# Reading a nanobody interface, one round at a time

The target is the [ribosomal protein bS18]-alanine N-acetyltransferase from Parashewanella.

Target sequence: MNTTAQNQFKFVTTKKQHLEQILEIENSAHSYPWSESNLSSCFSRLYHNTGVELNGKLVAFSIIHQVVDESTLMDICVHPNYQGFGFGKQLLIHAIDQAKNRNSAVMMLEVRASNHKALSLYEHLGFTETHRRKEYYQADSKREDAIMMELRFD

Starting nanobody, numbered sequentially along the chain: QVQLQESGGGLVQAGGSLRLSCAASGSEIGFYNMGWYRQAPGKLRELVAAITRYGSTNYADSVKGRFTISRDNAKNTVYLQMNSLKAEDTAVYYCNAIDPGLGGIKNYWGQGTQVTVSS

The two are predicted to dock like this:
């Protein structure tokens, strides 16, 4: 089922009934996960939520907030057991395409300065740094910078 | 981490106006997408108005033309001007700050302010 399983993944719209699966992915993959309350608030108007389903199981998700022509990647997360197979990159490319289809002029995001893997991926896809928020993110005994990035479509 | 405090709620007659304020502390709201939500008894919390850090706005259909969201980054405050109020606008109104960052807490909420519109 190895190569065939990779070919049988699909993108799905995630809805409130997926919240438990989304919480599991979020809690397992992030050191500072969103609360259930925060995640559940993202099933409202202006949110565009997508998941990767592999053999009927949700293995990754993204949360996009879009107001008119401004979109923001609020969260993107791949379950640790399914990392390293390109699902995060494919999900992000899909989210970018969907934002373009909704006439977005820009997609914005913020990422920890220490997250070199994510930074490399975002730069590869054409995101550029616009600003740094000093000591923004919680880290163990100190705080670290957030790098704000944009991908413009116009 | 931003902390939000709403004010300006109260009792008002139908057809009247109120202006809600949301004062932020602990961080500058210039980096946040801001919004107002409301929750009536027995109903789900719903988005009423949103304003991005670049100033783009969106409104629920039920409040378009009556409500105006605005932000004053210098005062670290977001406003909701509510005109032509109706009984169905009765709810607890919550200020919301949306942090575009990945990894960590993304939504910040105030404690809410009650708006009651009498017929």
């Amino acid at each position: 089922m190895n190569t065939t399983a990779q070919n049988q993944f699909k993108f799905v719209t995630t809805k409130k009934q997926h919240l438990e699966q989304i919480l599991e992915i979020e809690n397992s993959a992030h050191s500072y996960p969103w609360s259930e309350s925060n995640l559940s608030s993202c099933f409202s108007r202006l949110y565009h939520n997508t998941g990767v389903e592999l053999n009927g199981k949700l293995v990754a998700f993204s949360i996009i907030h879009q107001v008119v022509d401004e979109s923001t990647l609020m969260d993107i997360c791949v379950h640790p057991n399914y990392q390293g197979f390109g699902f995060g990159k494919q999900l992000l490319i899909h989210a970018i395409d969907q934002a373009k289809n909704r006439n977005s002029a820009v997609m914005m995001l913020e990422v920890r300065a220490s997250n070199h893997k994510a930074l490399s991926l975002y730069e590869h896809l054409g995101f550029t740094e616009t600003h740094r928020r000093k000591e923004y993110y919680q880290a163990d005994s100190k705080r670290e910078d957030a790098i704000m990035m944009e991908l413009r479509f116009d | 981490q931003v902390q939000l405090q709403e004010s300006g709620g109260g009792l008002v007659q139908a057809g009247g106006s109120l202006r809600l304020s949301c004062a932020a502390s602990g961080s500058e709201i210039g980096f946040y997408n801001m919004g107002w939500y409301r929750q009536a008894p027995g109903k789900l919390r719903e988005l009423v108005a949103a304003i991005t850090r670049y100033g783009s706005t969106n409104y629920a259909d039920s409040v378009k033309g009556r409500f105006t969201i605005s932000r004053d980054n210098a005062k670290n405050t977001v406003y909701l001007q509510m005109n032509s109020l109706k009984a169905e606008d009765t709810a607890v109104y919550y200020c919301n700050a949306i942090d575009p960052g990945l990894g960590g807490i993304k939504n910040y909420w105030g404690q809410g302010t009650q708006v009651t519109v009498s017929s």

All structures and binding effects described here are computed predictions, not measurements.

## The CDR3 and CDR2 loops

Round 1. Does G103Y make the nanobody a weaker binder of the target?

Result: No, predicted binding is about unchanged, and the starting design remains the baseline. Gly103 in CDR3 only grazes target His30 and Tyr32. Tyrosine packs against target His30, Arg112 and Tyr137 and hydrogen-bonds to Asn115, yet these contacts bring no clear benefit.

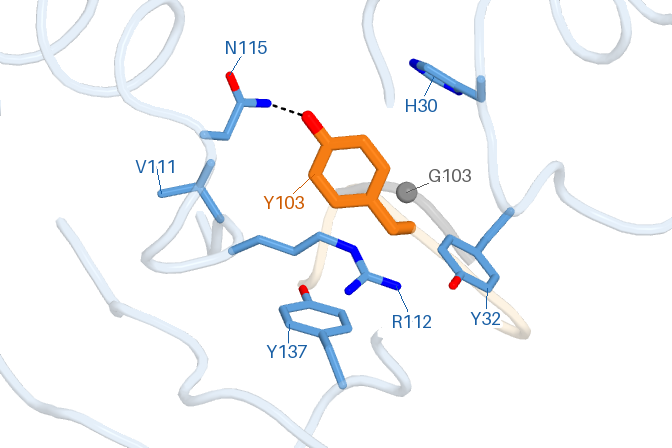
G103Y near target His30, Arg112, Asn115 and Tyr137, with the old side chain gray, the new one orange and the target's residues blue. Here and below, any dashes link polar atoms that lie close in one sampled model; the discussion ignores those that don't recur across predictions.

Round 2. Is Y54R an improvement over the baseline?

Result: No, it is predicted to be on par and is not kept. Tyr54 in CDR2 rests on target Glu70 and Met108 and hydrogen-bonds to Glu150. Arginine forms a salt bridge with Glu150, but leaves Met108 and approaches the target's positive Arg152, so gain and cost may cancel.

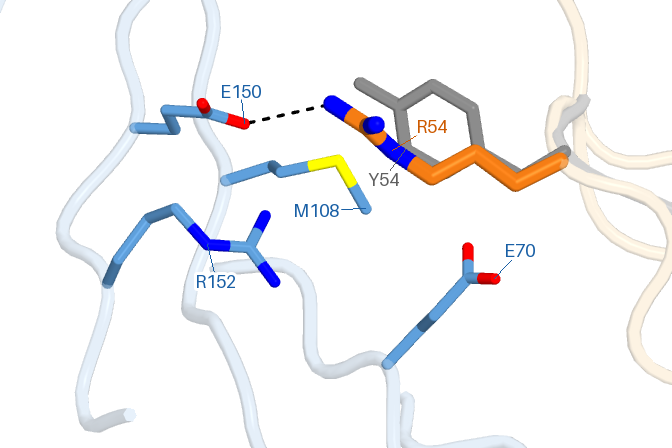
Y54R beside target Glu70, Met108, Glu150 and Arg152.

Round 3. Does the G104Y variant bind more tightly than the baseline?

Result: No, about as tightly in the model, so the baseline stands. Gly104 in CDR3 skims target Tyr32 and Trp34. The new ring lies against that tyrosine, and the binder's own Tyr32 gains a hydrogen bond to target Tyr136, without evident advantage.

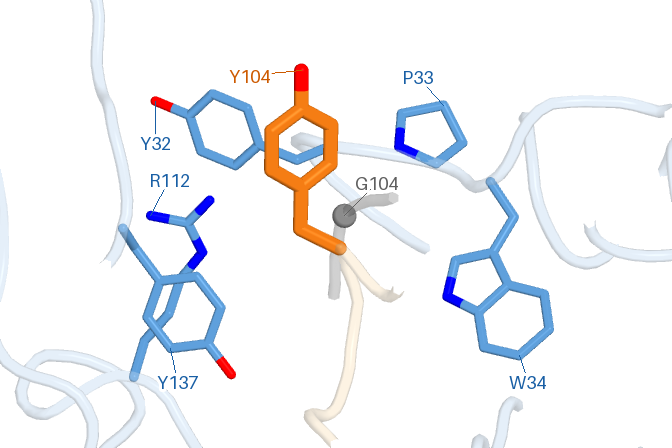
G104Y beside target Tyr32, Pro33 and Trp34.

Round 4. With Y54L and I98K together, would you expect a stronger or weaker binder?

Result: Neither; predicted binding is comparable, and the pair is dropped. Leu54 keeps target Glu70 but loses Met108 and the Glu150 hydrogen bond. In CDR3, Lys98 lies against target His65, whereas isoleucine met Met74. Binder Tyr32 also bonds to target Arg133. Opposing effects could be hidden here.

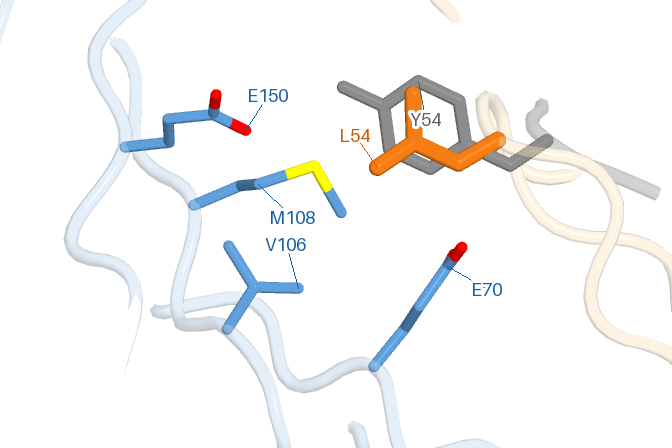
Y54L near target Glu70, Val106, Met108 and Glu150.

Round 5. Does binding get worse or better with L102S?

Result: Better, most likely, and this becomes the baseline. Leu102 in CDR3 presses on target Asp75 and Tyr122, with backbone hydrogen bonds to Glu110 and Tyr137. Serine retains only the Glu110 bond. Lost contacts do not explain a gain, though a small polar side chain may suit these acidic surroundings better.

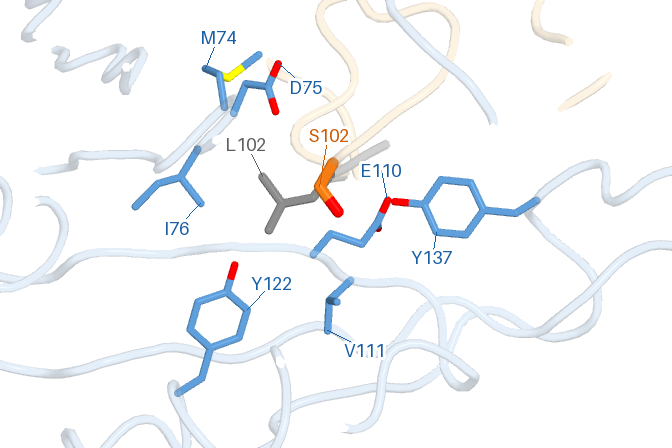
L102S among target Asp75, Glu110, Tyr122 and Tyr137.

## CDR1 and its neighboring loops

Round 6. Does the N33I variant bind more tightly or more loosely than the baseline?

Result: Much more tightly, by prediction, and it is carried forward. Asn33 in CDR1 hardly reaches target His65 and Thr72, whereas isoleucine packs on His65. Binder Arg53 gains a backbone hydrogen bond to target Glu70, while Ser56 loses its Glu70 bond and Ile98 leaves target Met74. A branched, nonpolar side chain may seat the binder better on these strands.

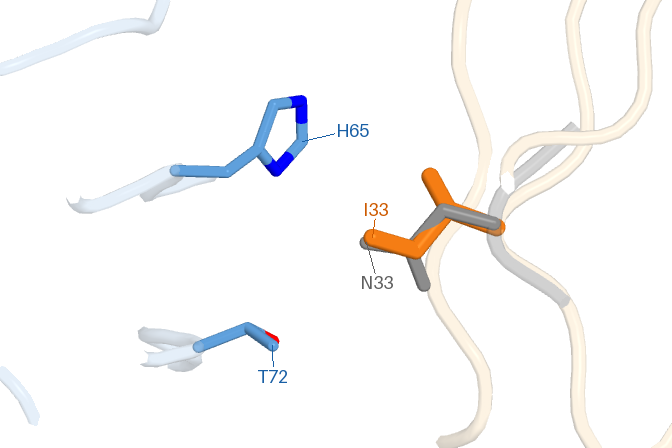
N33I beside target His65 and Thr72.

Round 7. Does G103L weaken binding?

Result: Yes, predicted binding is far weaker, so glycine stays. Where glycine brushes target Tyr32 and Trp34, leucine reaches Arg112 and Tyr137, and binder Tyr32 loses its hydrogen bond to target Arg133. Bulk alone is a poor explanation, since tyrosine was tolerated on the starting design.

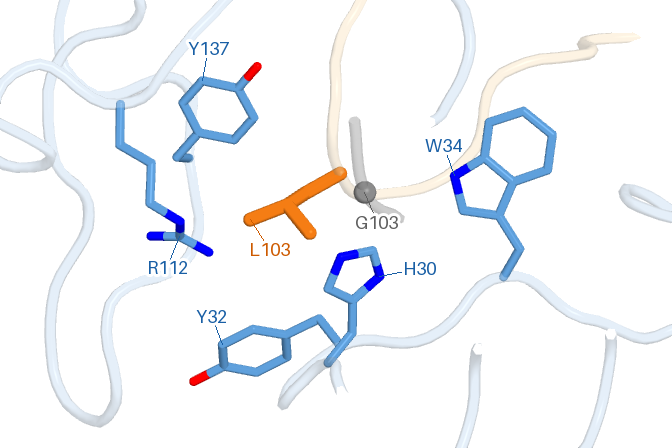
G103L near target Tyr32, Trp34, Arg112 and Tyr137.

Round 8. Do Y32R, G55I and G104A together improve on the baseline?

Result: No, they are a large predicted step backward and are discarded. In CDR1, Arg32 gives up tyrosine's hydrogen bond to target Arg133 and only grazes Tyr136. Ile55 in CDR2, like glycine, scarcely meets target Glu70. Ala104 keeps a backbone bond to target Asn38 and adds one to Ser35, while framework Leu47 leaves target Arg45. No single substitution can be blamed.

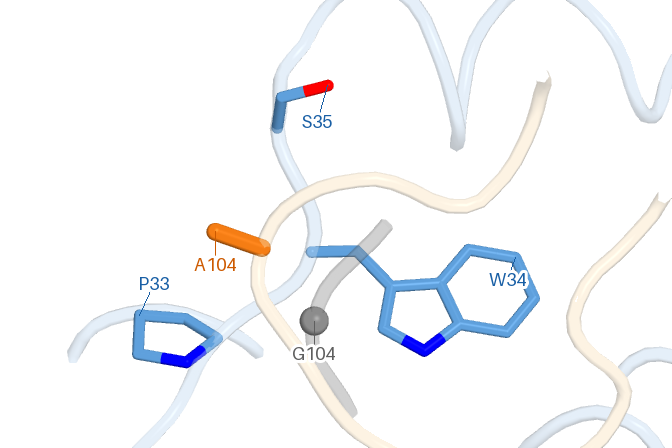
G104A beside target Pro33, Trp34 and Ser35.

Round 9. Does the variant with I33T and R53E bind more tightly than the baseline?

Result: No, far less tightly in the prediction, and neither is kept. Ile33 lay against target His65, while Arg53 in CDR2 formed a salt bridge and backbone bond with Glu70, bonded to Thr72 and rested on Met108. The variant cannot be placed reliably, so its contacts are unknown. Repulsion between Glu53 and target Glu70 is plausible, but Thr33 may contribute too.

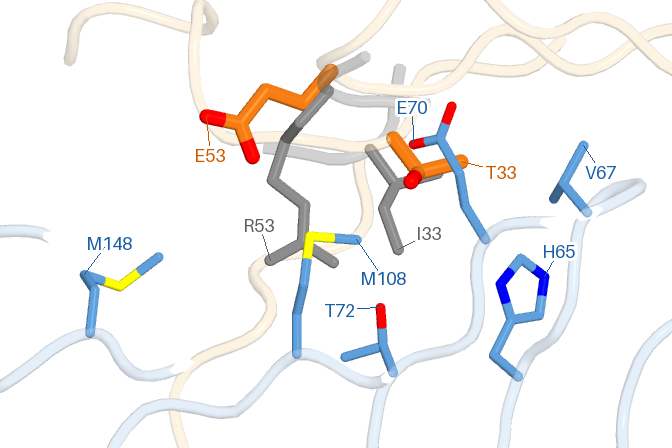
R53E and I33T with target His65, Glu70, Thr72 and Met108.

Round 10. If I105P is made, is the binder stronger or weaker?

Result: Much weaker, as modelled, so the baseline holds. Ile105 in CDR3 only skims target Asn38, and proline only skims Trp34 and Asn38. Binder Ser56 and Ile98 gain packing, but Gly104 and Lys106 lose their Asn38 contacts. Proline restricts the backbone and may force an unfavorable shape on this version of the loop.

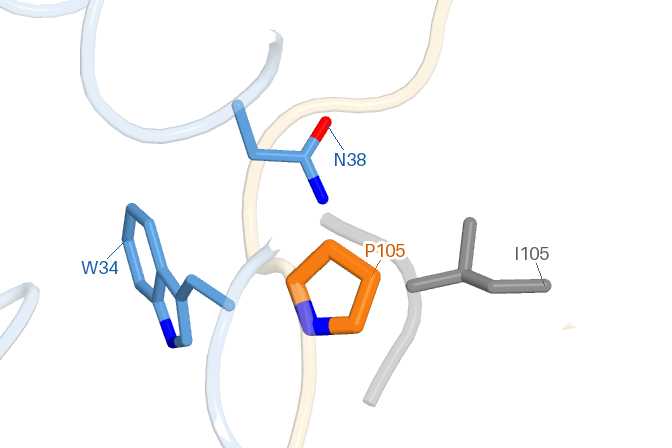
I105P beside target Trp34 and Asn38.

Round 11. Does binding get worse or better with P100V?

Result: Most likely far worse, and it is set aside. Pro100 in CDR3 lightly touches target Thr72, Leu73, Met74 and Glu110. Valine packs on Thr72, Leu109 and Met148, and other residues gain packing too, but binder Phe31 loses target His131, Arg133 and Met148. Dislodging CDR1 may outweigh those gains.

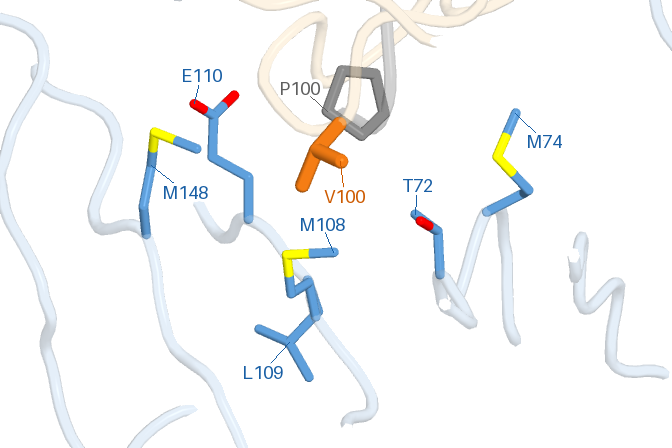
P100V among target Thr72, Met74, Leu109 and Met148.

Round 12. Does the F31V variant bind more tightly or more loosely than the baseline?

Result: More loosely, by prediction, so phenylalanine stays. Valine keeps target Arg133 and Met148 but no longer reaches His131, and binder Arg53 loses its bond to target Thr72. This patch seems to favor the broader aromatic side chain.

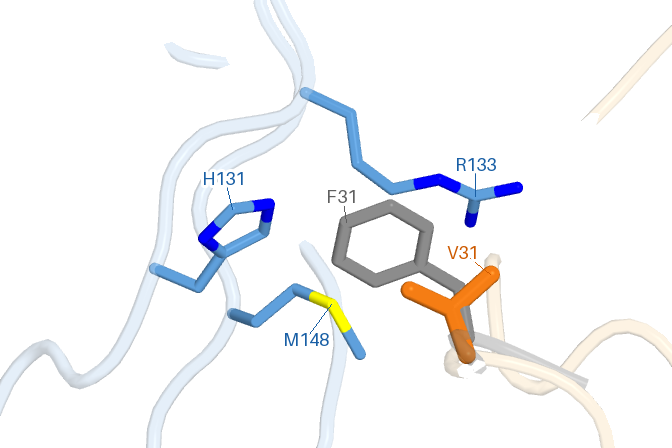
F31V beside target His131, Arg133 and Met148.

## The surfaces around target Met74 and Glu70

Round 13. Do G30I, P100V and I105P together make a weaker binder?

Result: No, a stronger one in the model, and all three enter the baseline. The binder shifts on the target. Ile30 in CDR1 meets target His131, where glycine had no lasting contact. Replacing only glancing contacts, Val100 packs on target His65, Thr72 and Met74, and Pro105 on Trp34, Cys42 and Met74. Binder Ser56 and Ser102 gain packing, while Tyr32, Ile33 and Leu47 lose contacts.

Both CDR3 substitutions were predicted to hurt badly alone, so their value appears to depend on the combination and its new pose. The share due to Ile30 is unknown.

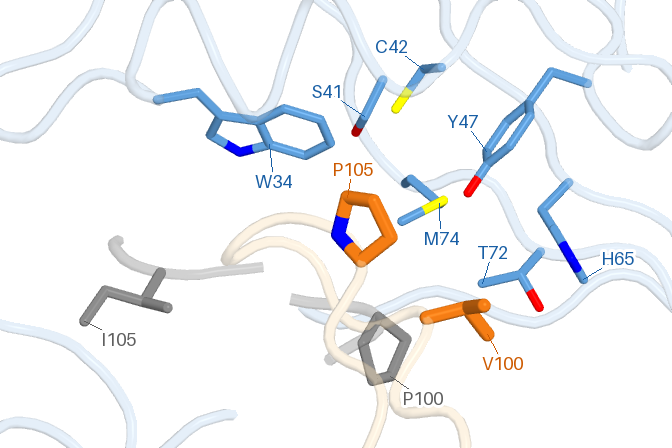
P100V and I105P with target Trp34, Cys42, His65, Thr72 and Met74.

Round 14. Are V100Y and G104F together an improvement over the baseline?

Result: No, they are a large predicted setback and are dropped. Tyr100 keeps target His65 and Met74 but loses Thr72. Phe104 rests on target Asn38, which glycine only brushed. Binder Ser102 gains a backbone bond to target Tyr136 but loses Trp34 and Tyr137. Either ring, or both, may push the loop out of place.

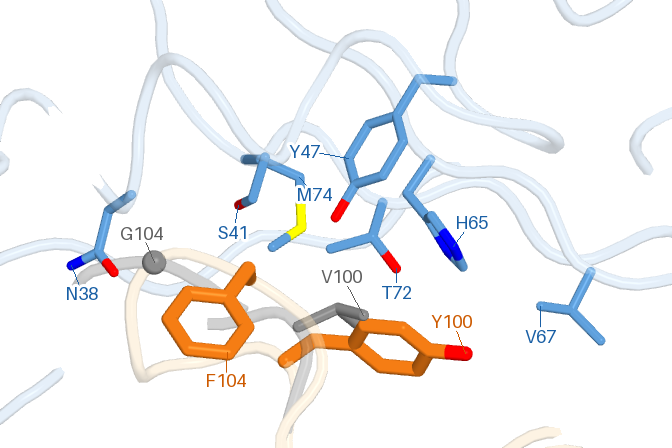
V100Y and G104F with target Asn38, His65, Thr72 and Met74.

Round 15. Does the R53S variant bind more tightly than the baseline?

Result: No, far less tightly by prediction, so arginine stays. Serine only grazes target Glu70 and Met108, giving up the Glu70 salt bridge and backbone bond and the Thr72 hydrogen bond. Binder Ser56 and Pro105 also lose packing. This isolates position 53 and, consistent with round 9, suggests that arginine's reach and charge anchor CDR2.

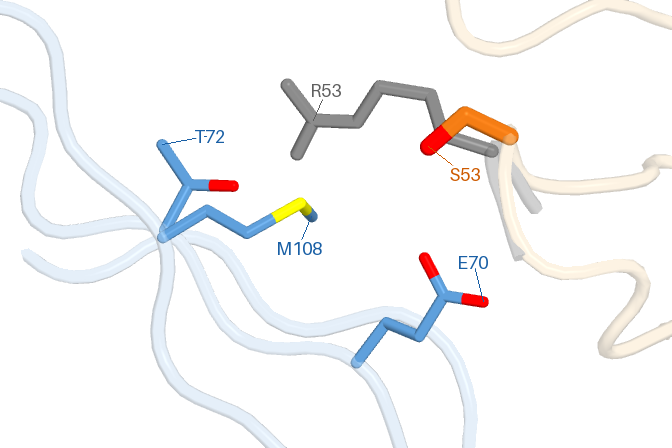
R53S beside target Glu70, Thr72 and Met108.

Round 16. With Y54L and G103L, would you expect a stronger or weaker binder?

Result: Stronger, as computed, and both join the baseline. Leu54 keeps the backbone bond to target Glu70 and the Met108 contact, trading the Glu150 hydrogen bond for nonpolar packing on Val106. Leu103 keeps glycine's backbone bond to target Asn38 and adds packing on Tyr136 and Tyr137. Binder Ser102 gains a hydrogen bond to target Glu110.

Neither leucine helped in its earlier setting. The shifted pose may give them better nonpolar partners, though their contributions cannot be separated.

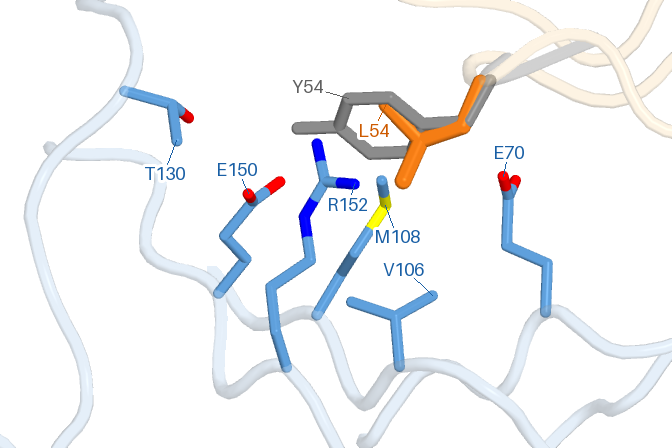
Y54L near target Glu70, Val106, Met108 and Glu150.

Round 17. Does binding get worse or better with G104W?

Result: Worse, most likely, so glycine remains. Tryptophan turns light contact with target Trp34 and Asn38 into packing, and binder Asp99 and Pro105 gain contacts. However, Ser102 loses both hydrogen bonds to target Glu110, and Leu103 its bond to Asn38. Tyrosine was tolerated in round 3, so the cost of bulk may depend on the loop's present arrangement.

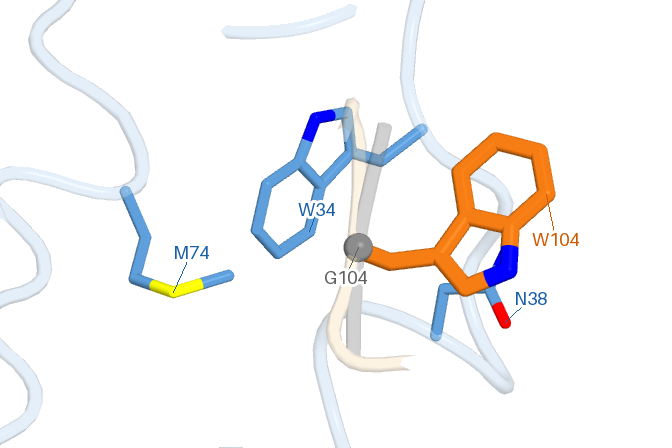
G104W beside target Trp34, Asn38 and Met74.

Round 18. Does the P105N variant bind more tightly or more loosely than the baseline?

Result: More loosely in the model, and it is not kept. Asparagine exchanges proline's packing on target Trp34, Cys42 and Met74 for a hydrogen bond to Tyr47. In this pose, the site appears to prefer nonpolar contact.

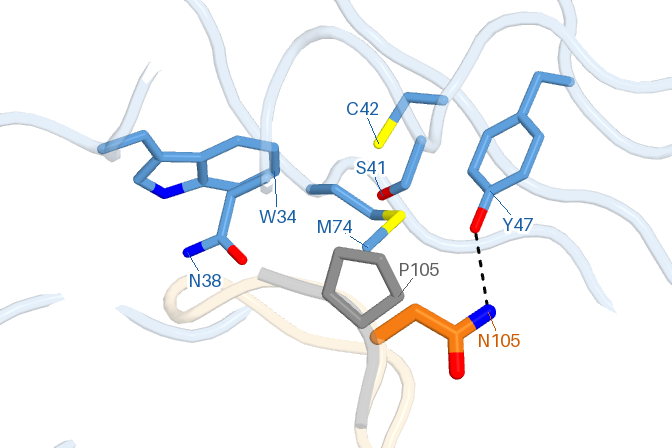
P105N among target Trp34, Cys42, Tyr47 and Met74.

## The interface as a whole

The best design is the round 16 baseline, carrying G30I, N33I, Y54L, P100V, L102S, G103L and I105P. It is predicted to bind far better than the start, with a confidently modelled interface.

Final sequence: QVQLQESGGGLVQAGGSLRLSCAASGSEIIFYIMGWYRQAPGKLRELVAAITRLGSTNYADSVKGRFTISRDNAKNTVYLQMNSLKAEDTAVYYCNAIDVGSLGPKNYWGQGTQVTVSS

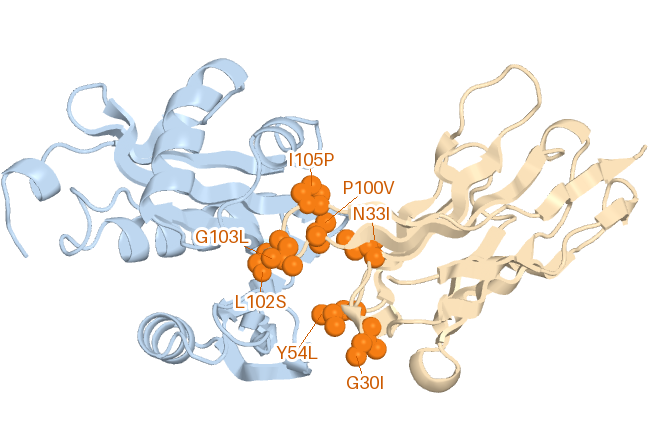
The whole final complex, with the target pale blue, the binder pale orange and side chains that differ from the start as orange spheres.

In CDR2, the predictions favor a long, positive Arg53 against target Glu70 and Thr72, with nonpolar Leu54 on target Val106 and Met108. In CDR1, they favor aromatic Phe31 on target Arg133 and Met148, and branched Ile33, which ends up on target Val67.

In CDR3, they favor a small, polar Ser102 bonding to target Glu110 and Tyr137. Compact, nonpolar Val100 and Pro105 cover the surface around target Met74, but help only as a set with Ile30, which lies on target His131. Leu103 suits target Tyr136 and Tyr137 in that pose, having been favored only alongside Leu54.

The predictions argue against shortening Arg53 or Phe31, making position 105 polar, or placing large rings at 100 and 104 in the final loop. Added contacts often fail to pay when neighboring residues lose theirs, so each substitution needs judging in the design that will carry it.